The target was a hydroxylase from Mycobacterium.

Target sequence: MTAPKSPAPPAATSEQLTDSVSSGVSADHPGVNELFALLAYGEVAAFYRLTDEARMAPNLRGRINMASMAAAEMNHYEVLRDSLERRGVDVVPAMTKYASALENYHRG

Starting binder sequence: MTKEEKKELKEENEEDLETLEVLSEIVDKYVEENGPSEDLELLKELVEIRKESTRKYIAFLSQ

Modelled complex:
Amino acid sequence: MTAPKSPAPPAATSEQLTDSVSSGVSADHPGVNELFALLAYGEVAAFYRLTDEARMAPNLRGRINMASMAAAEMNHYEVLRDSLERRGVDVVPAMTKYASALENYHRG
Amino acid sequence: MTKEEKKELKEENEEDLETLEVLSEIVDKYVEENGPSEDLELLKELVEIRKESTRKYIAFLSQ
């Protein structure tokens, strides 16, 4: 997990974002499988962030609320995983292949 | 948590929300190009649910 106090990853210019997308996952026509995998990865990342922040919550009510939000993210991951499995795609390799697309997205 | 920590988390979640808005646009474009389907409807629903969860968390961090 990247620490908040580390230097942020270098801020990408719009040109660098375009170059990163071109060298990574296709931004012009991601298939349905790629969209499922990208969102599934996002759900797992959200889970980890929420559990880290639940540990830092100032009171029990806050911890329970954040843990509940984290559990919801994993439930959403399971729906996406099941959808990929119905399409014949193993979710973990798919997420691994496309995980960097979130770092490299292009606003267009 | 401290005021500085809340601000940093809020900014991170605002960036996440922006990314989710881009993903929502990509799904919409795919529907326009290929027509709707159950898979695309599910993708859109889950993106919107994540956007709403993120908005709620940003609101919590803004207290």
């Amino acid at each position: 997990m990247t620490a908040p106090k580390s230097p942020a990853p270098p801020a990408a210019t719009s040109e660098q974002l375009t170059d990163s997308v071109s060298s990574g996952v296709s931004a012009d026509h991601p298939g349905v499988n790629e969209l499922f995998a990208l969102l599934a990865y996002g759900e797992v990342a959200a889970f980890y962030r929420l559990t880290d922040e639940a540990r830092m919550a100032p009171n029990l009510r806050g911890r329970i609320n954040m843990a509940s939000m984290a559990a919801a993210e994993m439930n959403h991951y399971e729906v996406l995983r099941d959808s990929l499995e119905r399409r014949g795609v193993d979710v973990v390799p798919a997420m691994t292949k496309y995980a960097s697309a979130l770092e490299n997205y292009h606003r267009g | 948590m401290t005021k500085e920590e809340k601000k940093e988390l809020k900014e991170e979640n605002e960036e996440d929300l922006e990314t989710l808005e881009v993903l929502s646009e990509i799904v919409d474009k795919y529907v326009e190009e290929n027509g709707p389907s159950e898979d695309l409807e599910l993708l859109k629903e889950l993106v919107e649910i994540r956007k709403e969860s993120t908005r709620k968390y940003i609101a919590f961090l803004s207290q």

Both the structures and the effects of mutations described here were computed, not measured: each effect was inferred by comparing interface scores from a structure prediction model.

### Step 1: Asp16Glu and Arg50Tyr

The starting design served as the first parent, the name used here for the best design so far. The predicted outcome of Asp16Glu with Arg50Tyr for engagement of the target was a large loss, and the parent was kept. In the parent, Asp16 on the binder's first helix formed a salt bridge with target Arg49. Arg50, on the second helix, lay against target Gly42, Glu43 and Glu73 and hydrogen-bonded to the backbone of Gly42. The variant could not be placed on the target with confidence, so its new contacts cannot be read. Tyrosine carries no positive charge to offer the two target glutamates, which may have contributed, but the mutations were not separated.

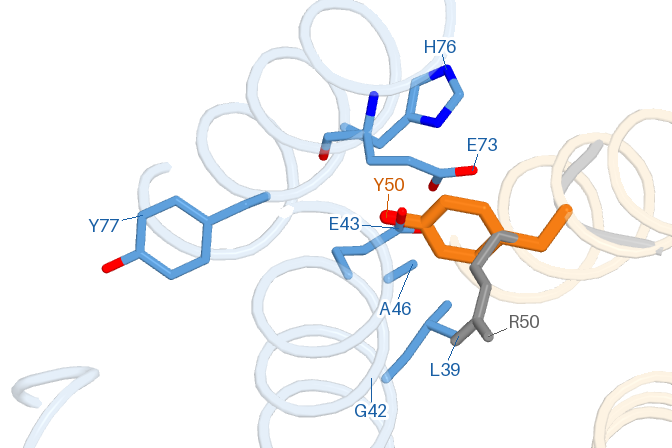
Close-up of Arg50Tyr, with the old side chain in gray, the new one in orange and target residues including Gly42, Glu43 and Glu73 in blue; the variant is laid onto the earlier design's pose. Each close-up shows one of several predicted models, with close polar atoms joined by dashes; the text goes by what most predictions agree on, which may be fewer bonds.

### Step 2: Ile26Val and Asp39Gly

Binding of the binder after Ile26Val and Asp39Gly was predicted to be far worse than that of the parent, which stayed in place. Ile26, on the first helix, had rested against target Leu35. Asp39, on the second helix, had touched target Phe36 and paired with the positive charge of target Arg87. Again the model gave no trustworthy placement for the variant. Glycine has no side chain with which to answer Arg87, whereas Ile26Val only trimmed a greasy residue. The lost charge pair is therefore the more likely cause, though this step alone could not prove it.

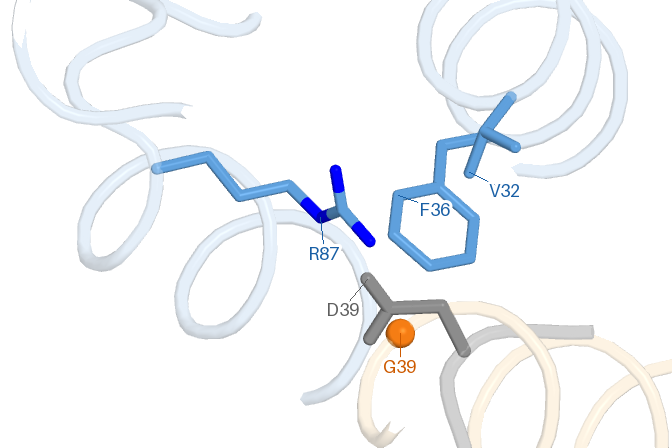
Close-up of Asp39Gly, showing target residues Val32, Phe36 and Arg87.

### Step 3: Leu9Lys and Glu12Asn

The interface score for Leu9Lys with Glu12Asn against the target was likely better than that of the parent, and the double mutant became the new parent. Both positions are on the first helix. Leu9 had placed a greasy side chain against the charged target Glu53; Lys9 formed a salt bridge with it instead. Glu12 had set a second negative charge near that same glutamate, and Asn12 removed the repulsion, making only slight contact with target His106. Both changes suited an acidic patch, so the predicted gain is plausibly electrostatic, with the two contributions unresolved.

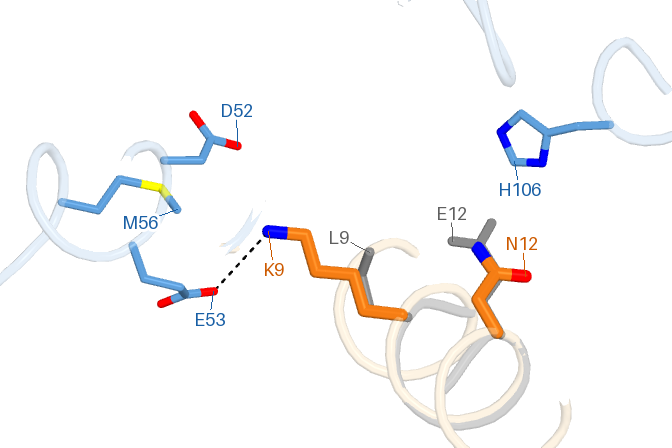
Close-up of Leu9Lys and Glu12Asn, showing target residues Asp52, Glu53, Met56 and His106, with the old binder laid onto the new pose.

### Step 4: Glu18Gly and Arg50Gln

The variant with Glu18Gly and Arg50Gln, modelled in complex with the target, was seemingly a weaker binder, and the parent was retained. Glu18, on the first helix, had no steady contact with the target before or after mutation. At position 50, the parent's arginine formed a salt bridge with target Glu73 and lay against Glu43, despite having target Arg49 as a like-charged neighbor. Gln50 instead touched target Leu39 and Gly42 and hydrogen-bonded to the backbone of Gly42. That polar contact apparently did not make up for the lost charge pair, although an indirect effect of glycine on the first helix cannot be excluded.

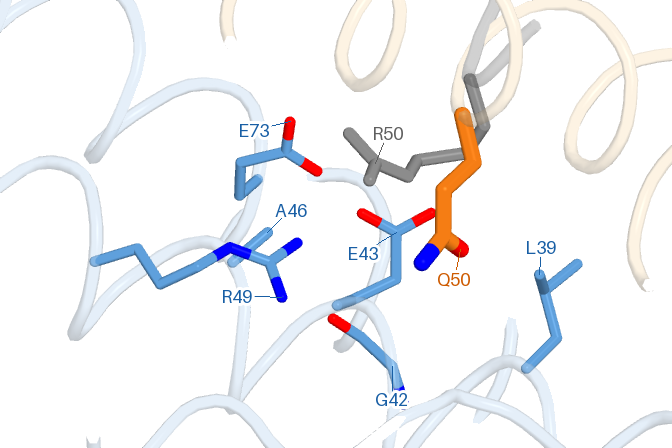
Close-up of Arg50Gln, showing target residues Leu39, Gly42, Glu43, Arg49 and Glu73.

### Step 5: Thr19Ile and Asn34Gln

Engineered into the parent, the Thr19Ile and Asn34Gln mutations were predicted to tighten binding to the target, and both were carried forward. Thr19, on the first helix, had made no steady contact; Ile19 rested against the ring of target Tyr105. Asn34, near the end of the same helix, had only grazed target Ala27 and His29. The longer Gln34 lay against His29 and hydrogen-bonded to its backbone, while the neighboring binder residue Glu33 also gained a hydrogen bond to His29. The extra reach of glutamine probably helped at this polar loop, but the share due to Ile19 is unknown.

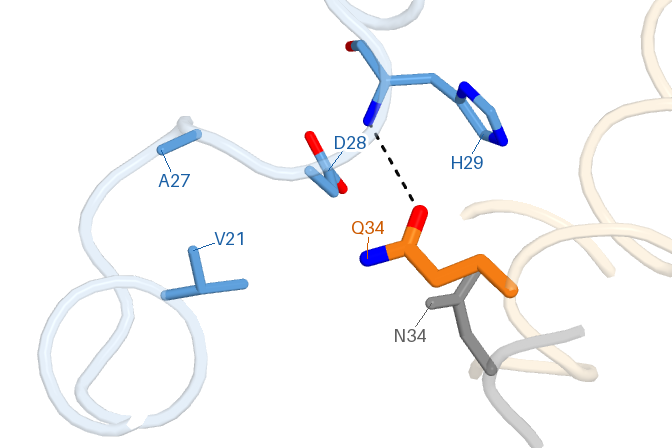
Close-up of Asn34Gln, showing target residues Ala27, Asp28 and His29.

### Step 6: Leu46Ser and Ile49His

The predicted outcome of Leu46Ser with Ile49His for engagement of the target was an improvement, and the pair entered the new parent. Both positions are on the second helix. Leu46 had covered target His76 and Leu80; the smaller Ser46 kept only the contact with Leu80. Ile49 had hardly met His76, whereas His49 lay against it and hydrogen-bonded to target Glu43 and Glu73. Around it, Arg50 now formed salt bridges with both glutamates, and Ser53 hydrogen-bonded to Glu73. Exchanging a greasy side chain for a polar one beside two acids is a reasonable explanation, though Leu46Ser was never tested apart from it. Some contacts were given up, including that of Ile26 with target Leu35.

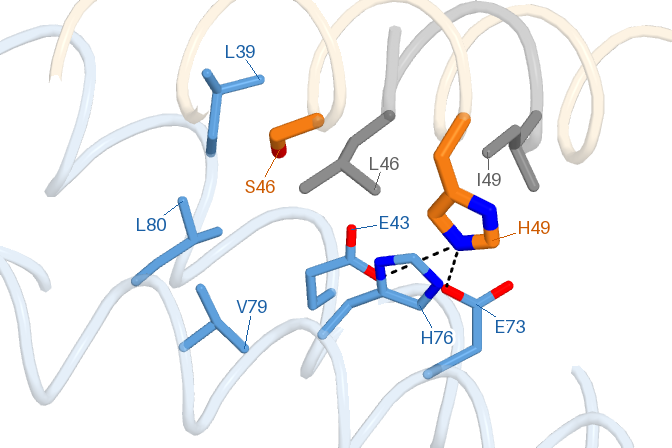
Close-up of Leu46Ser and Ile49His, showing target residues Glu43, Glu73, His76 and Leu80.

### Step 7: Asn12His and Tyr57Leu

Binding of the binder after Asn12His and Tyr57Leu was predicted to be on par with that of the parent, which was kept. On the first helix, Asn12 had rested against target His106, while His12 made only a slight contact with Tyr105. On the second helix, Tyr57 had lain against target Arg49 and Glu53 and hydrogen-bonded to Glu53; Leu57 moved to the greasy target Leu50. The hydrogen bond from binder Glu15 to Tyr105 and the salt bridge from Arg50 to Glu43 also disappeared. The contacts do not show why so many losses cost so little.

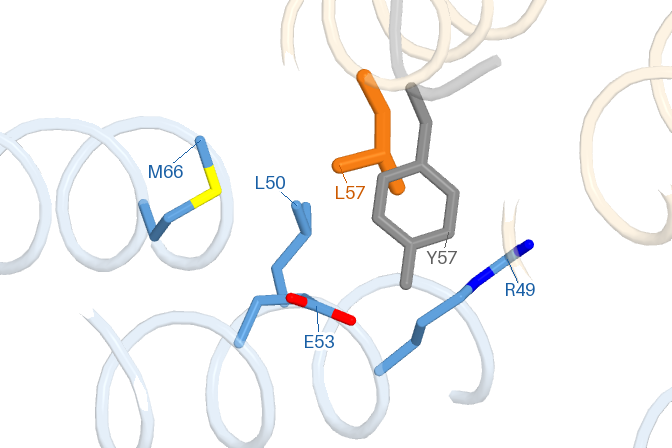
Close-up of Tyr57Leu, showing target residues Arg49, Leu50, Glu53 and Met66.

### Step 8: Leu23Val and Ile26Val

The interface score for Leu23Val with Ile26Val against the target was likely equal to that of the parent, and neither mutation was adopted. Leu23, on the first helix, had covered target Leu38, but Val23 only skimmed Leu35 and Leu38. Residue 26 touched Leu35 lightly both before and after. Valine is a little smaller but equally greasy, which probably made these exchanges tolerable. The result also makes Ile26Val a less likely culprit for the large loss in step 2, although the parent had since changed.

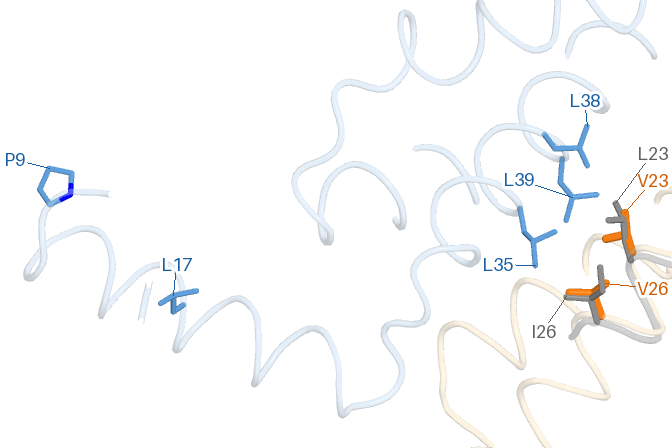
Close-up of Leu23Val and Ile26Val, showing target residues Leu35, Leu38 and Leu39.

### Step 9: Asn13Glu and Leu40Glu

The variant with Asn13Glu and Leu40Glu, modelled in complex with the target, was seemingly a far weaker binder, so the parent remained. On the first helix, Asn13 had hydrogen-bonded to target Arg49, and Glu13 formed a salt bridge with the same residue. That contact looks favorable and does not explain the result. On the second helix, Leu40 had lightly touched target Val32, and Glu40 had no steady contact. The whole binder shifted, and Tyr30 left target His29 and Gly31. A charge in place of leucine at position 40 may have disturbed the fit, but the two mutations were not separated.

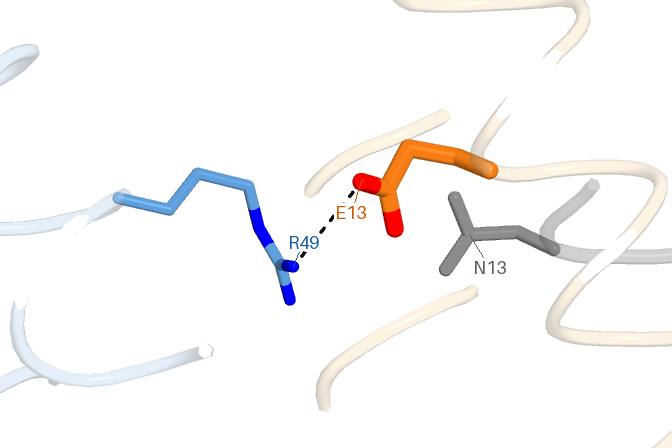
Close-up of Asn13Glu, showing target residue Arg49.

### Step 10: Leu42Tyr and Ser53Ile

Engineered into the parent, the Leu42Tyr and Ser53Ile mutations were predicted to loosen binding to the target greatly, and they were dropped. Both lie on the second helix. Leu42 had rested against target Phe36; the bulkier Tyr42 turned to Val79 and Leu80 instead. Ser53 had hydrogen-bonded to target Glu73, which Ile53 could not do. His49 also lost its hydrogen bonds to Glu43 and Glu73, and Ser46 lost its contact with Leu80. The added bulk at 42 and the lost polarity at 53 could each have contributed.

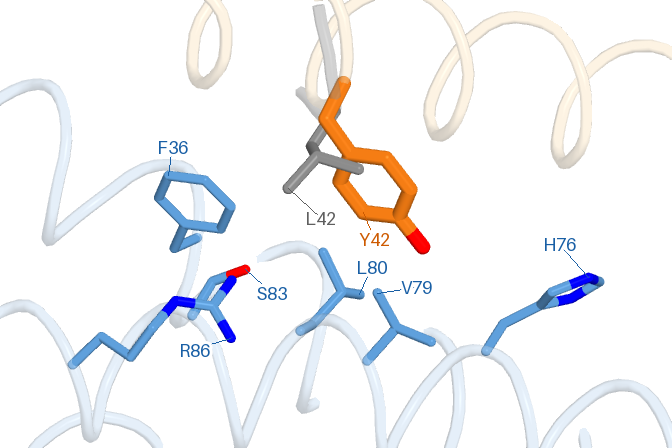
Close-up of Leu42Tyr, showing target residues Phe36, Val79 and Leu80.

### Step 11: Glu18Asp and Tyr30His

The predicted outcome of Glu18Asp with Tyr30His for engagement of the target was no real change, and the parent stayed. Residue 18 again had no steady contact. Tyr30, on the first helix, had covered target His29, Gly31, Val32 and Leu35. His30 kept Gly31 and Val32 and hydrogen-bonded to the backbone of target Pro30, while Ile26 took up contacts with His29, Pro30 and Leu35. The hydrogen bonds from Glu33 and Gln34 to His29 were lost. Histidine, still an aromatic ring, probably preserved enough of the surface.

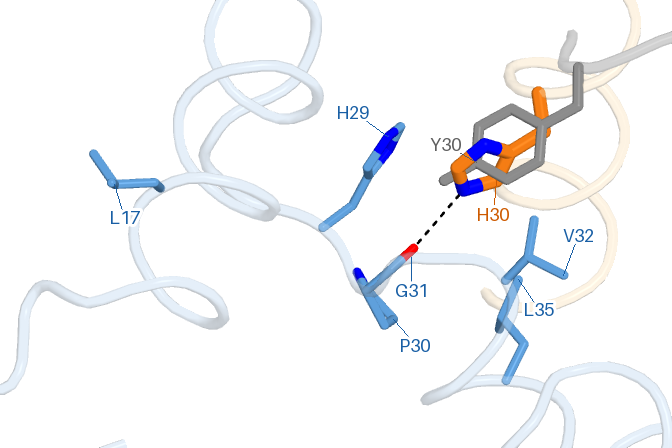
Close-up of Tyr30His, showing target residues His29, Pro30, Gly31, Val32 and Leu35.

### Step 12: Glu18Gln and Phe60Met

Binding of the binder after Glu18Gln and Phe60Met was predicted to be about level with that of the parent, which was not replaced. Gln18, like the earlier residues at this position, had no steady contact. Phe60, near the end of the second helix, had rested against target Glu53; Met60 met target Met66 instead. One greasy side chain replaced another, a likely reason for the small effect, even though the salt bridge from Arg50 to Glu43 was no longer seen.

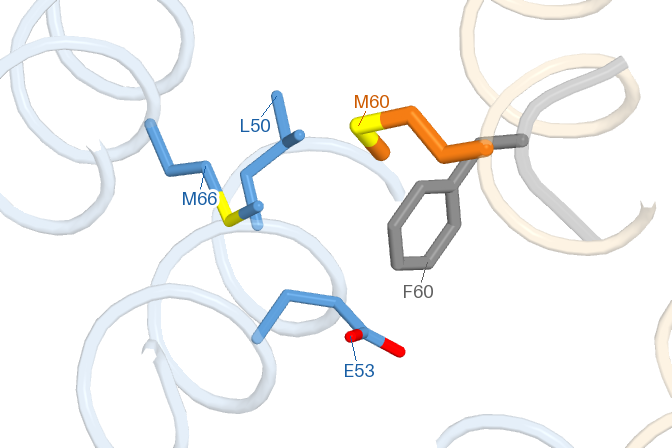
Close-up of Phe60Met, showing target residues Leu50, Glu53 and Met66.

### Step 13: Glu15Asp and Ser46Pro

The interface score for Glu15Asp with Ser46Pro against the target was likely far worse than that of the parent, and both mutations were discarded. On the first helix, Glu15 had touched and hydrogen-bonded to target Tyr105; the shorter Asp15 had no steady contact. On the second helix, Pro46 kept Leu80 and added His76, so local contacts do not account for the loss. Proline commonly disrupts helices, however, and the binder's pose shifted, removing contacts with target His29. Either mutation could be responsible.

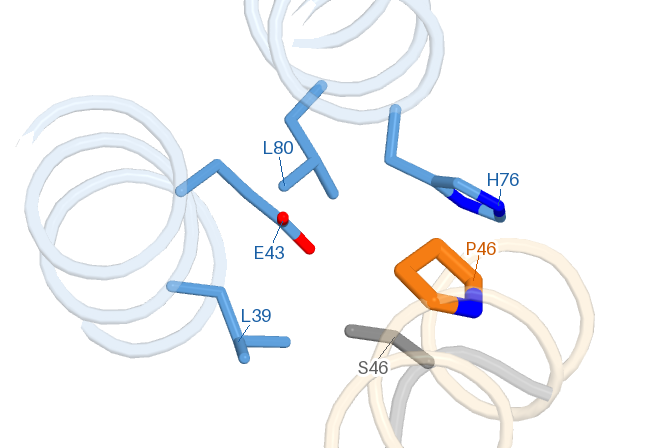
Close-up of Ser46Pro, showing target residues His76 and Leu80.

### Step 14: Val27Ser and Tyr30Val

The variant with Val27Ser and Tyr30Val, modelled in complex with the target, was seemingly a much weaker binder, and the parent was kept. Both positions are on the first helix. Val27 had brushed target Leu35, and Ser27 had no steady contact. Tyr30 had covered His29, Gly31, Val32 and Leu35, but Val30 only grazed Val32. Valine lacks the ring that both tyrosine and histidine bring to this surface, which probably explains much of the loss, with some part for Val27Ser still possible.

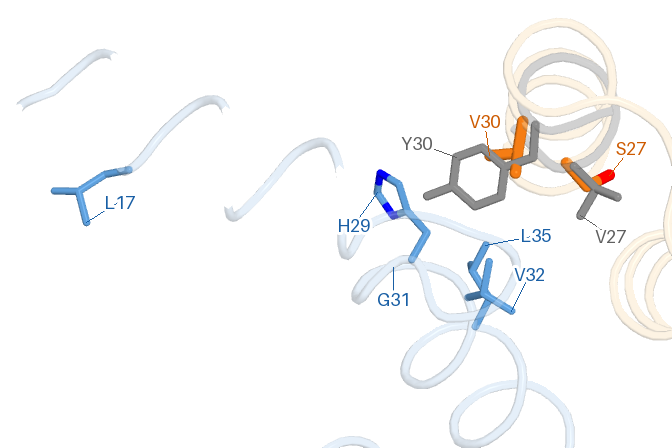
Close-up of Val27Ser and Tyr30Val, showing target residues His29, Gly31, Val32 and Leu35.

### Step 15: Ile19Val and Arg50Leu

Engineered into the parent, the Ile19Val and Arg50Leu mutations were predicted to loosen binding to the target, and they were not carried forward. Residue 19 had no steady contact in this parent or in the variant. On the second helix, Arg50 had formed salt bridges with target Glu43 and Glu73. Leu50 still touched Gly42 and Glu43 but could not pair with either acid, and His49 lost its hydrogen bond to Glu43. The missing positive charge is the likeliest reason.

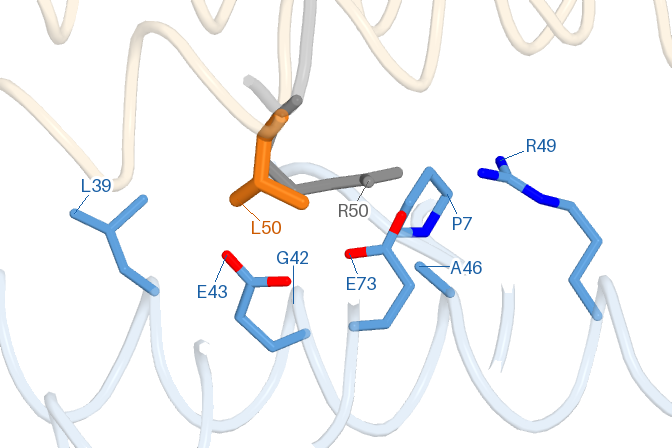
Close-up of Arg50Leu, showing target residues Gly42, Glu43, Arg49 and Glu73.

### Step 16: Ser46Ala and Tyr57Leu

The predicted outcome of Ser46Ala with Tyr57Leu for engagement of the target was no real change, and the parent was retained. On the second helix, Ala46 kept the contact with target Leu80, as expected of a similarly small residue. Leu57 again lost the hydrogen bond to target Glu53, but it touched Leu50 and Glu53. Hydrogen bonds from Glu15, Glu33 and His49 to the target also vanished, and the contacts do not show what offset them.

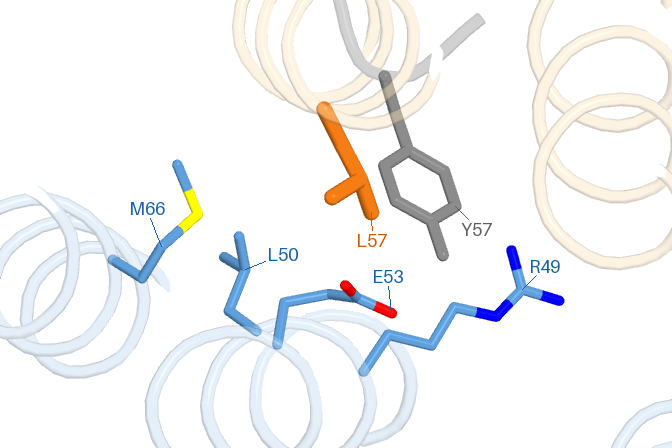
Close-up of Tyr57Leu, showing target residues Arg49, Leu50, Glu53 and Met66.

### Final design and what the target favors

The best design was the parent established in step 6, carrying Leu9Lys, Glu12Asn, Thr19Ile, Asn34Gln, Leu46Ser and Ile49His. It was predicted to bind far better than the starting design.

Final binder sequence: MTKEEKKEKKENNEEDLEILEVLSEIVDKYVEEQGPSEDLELLKESVEHRKESTRKYIAFLSQ

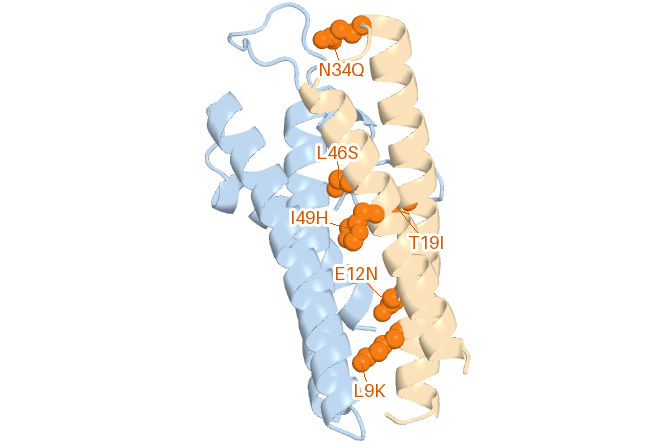
The whole final complex, with the target in pale blue, the binder in pale orange and the side chains that differ from the start shown as orange spheres.

The predictions favor a binder that answers the target's charges. Position 50 had the clearest preference: arginine faced Glu43 and Glu73, and tyrosine, glutamine and leucine all fared worse, each alongside another mutation. His49 and Ser53 supplied polar contacts to the same acids. Near Glu53, lysine at 9 and a neutral residue at 12 appeared to suit better than leucine and glutamate, though the Lys9 salt bridge was not among the steady contacts of the final model. Acidic Asp16 and Asp39 faced Arg49 and Arg87, and both are best kept, with the doubt that neither was tested alone.

Elsewhere, shape seemed to matter more. Position 30 favored an aromatic ring over valine, position 42 probably needs leucine rather than a bulkier tyrosine, and position 46 accepted serine or alanine, whereas proline there is a risk. Glutamine at 34 suited the loop at His29. Positions 23, 26, 57 and 60 tolerated other greasy side chains. What to avoid, on these predictions, is removing the positive charge at 50, adding acid near Glu53, and placing a charge at position 40, the last with the least certainty.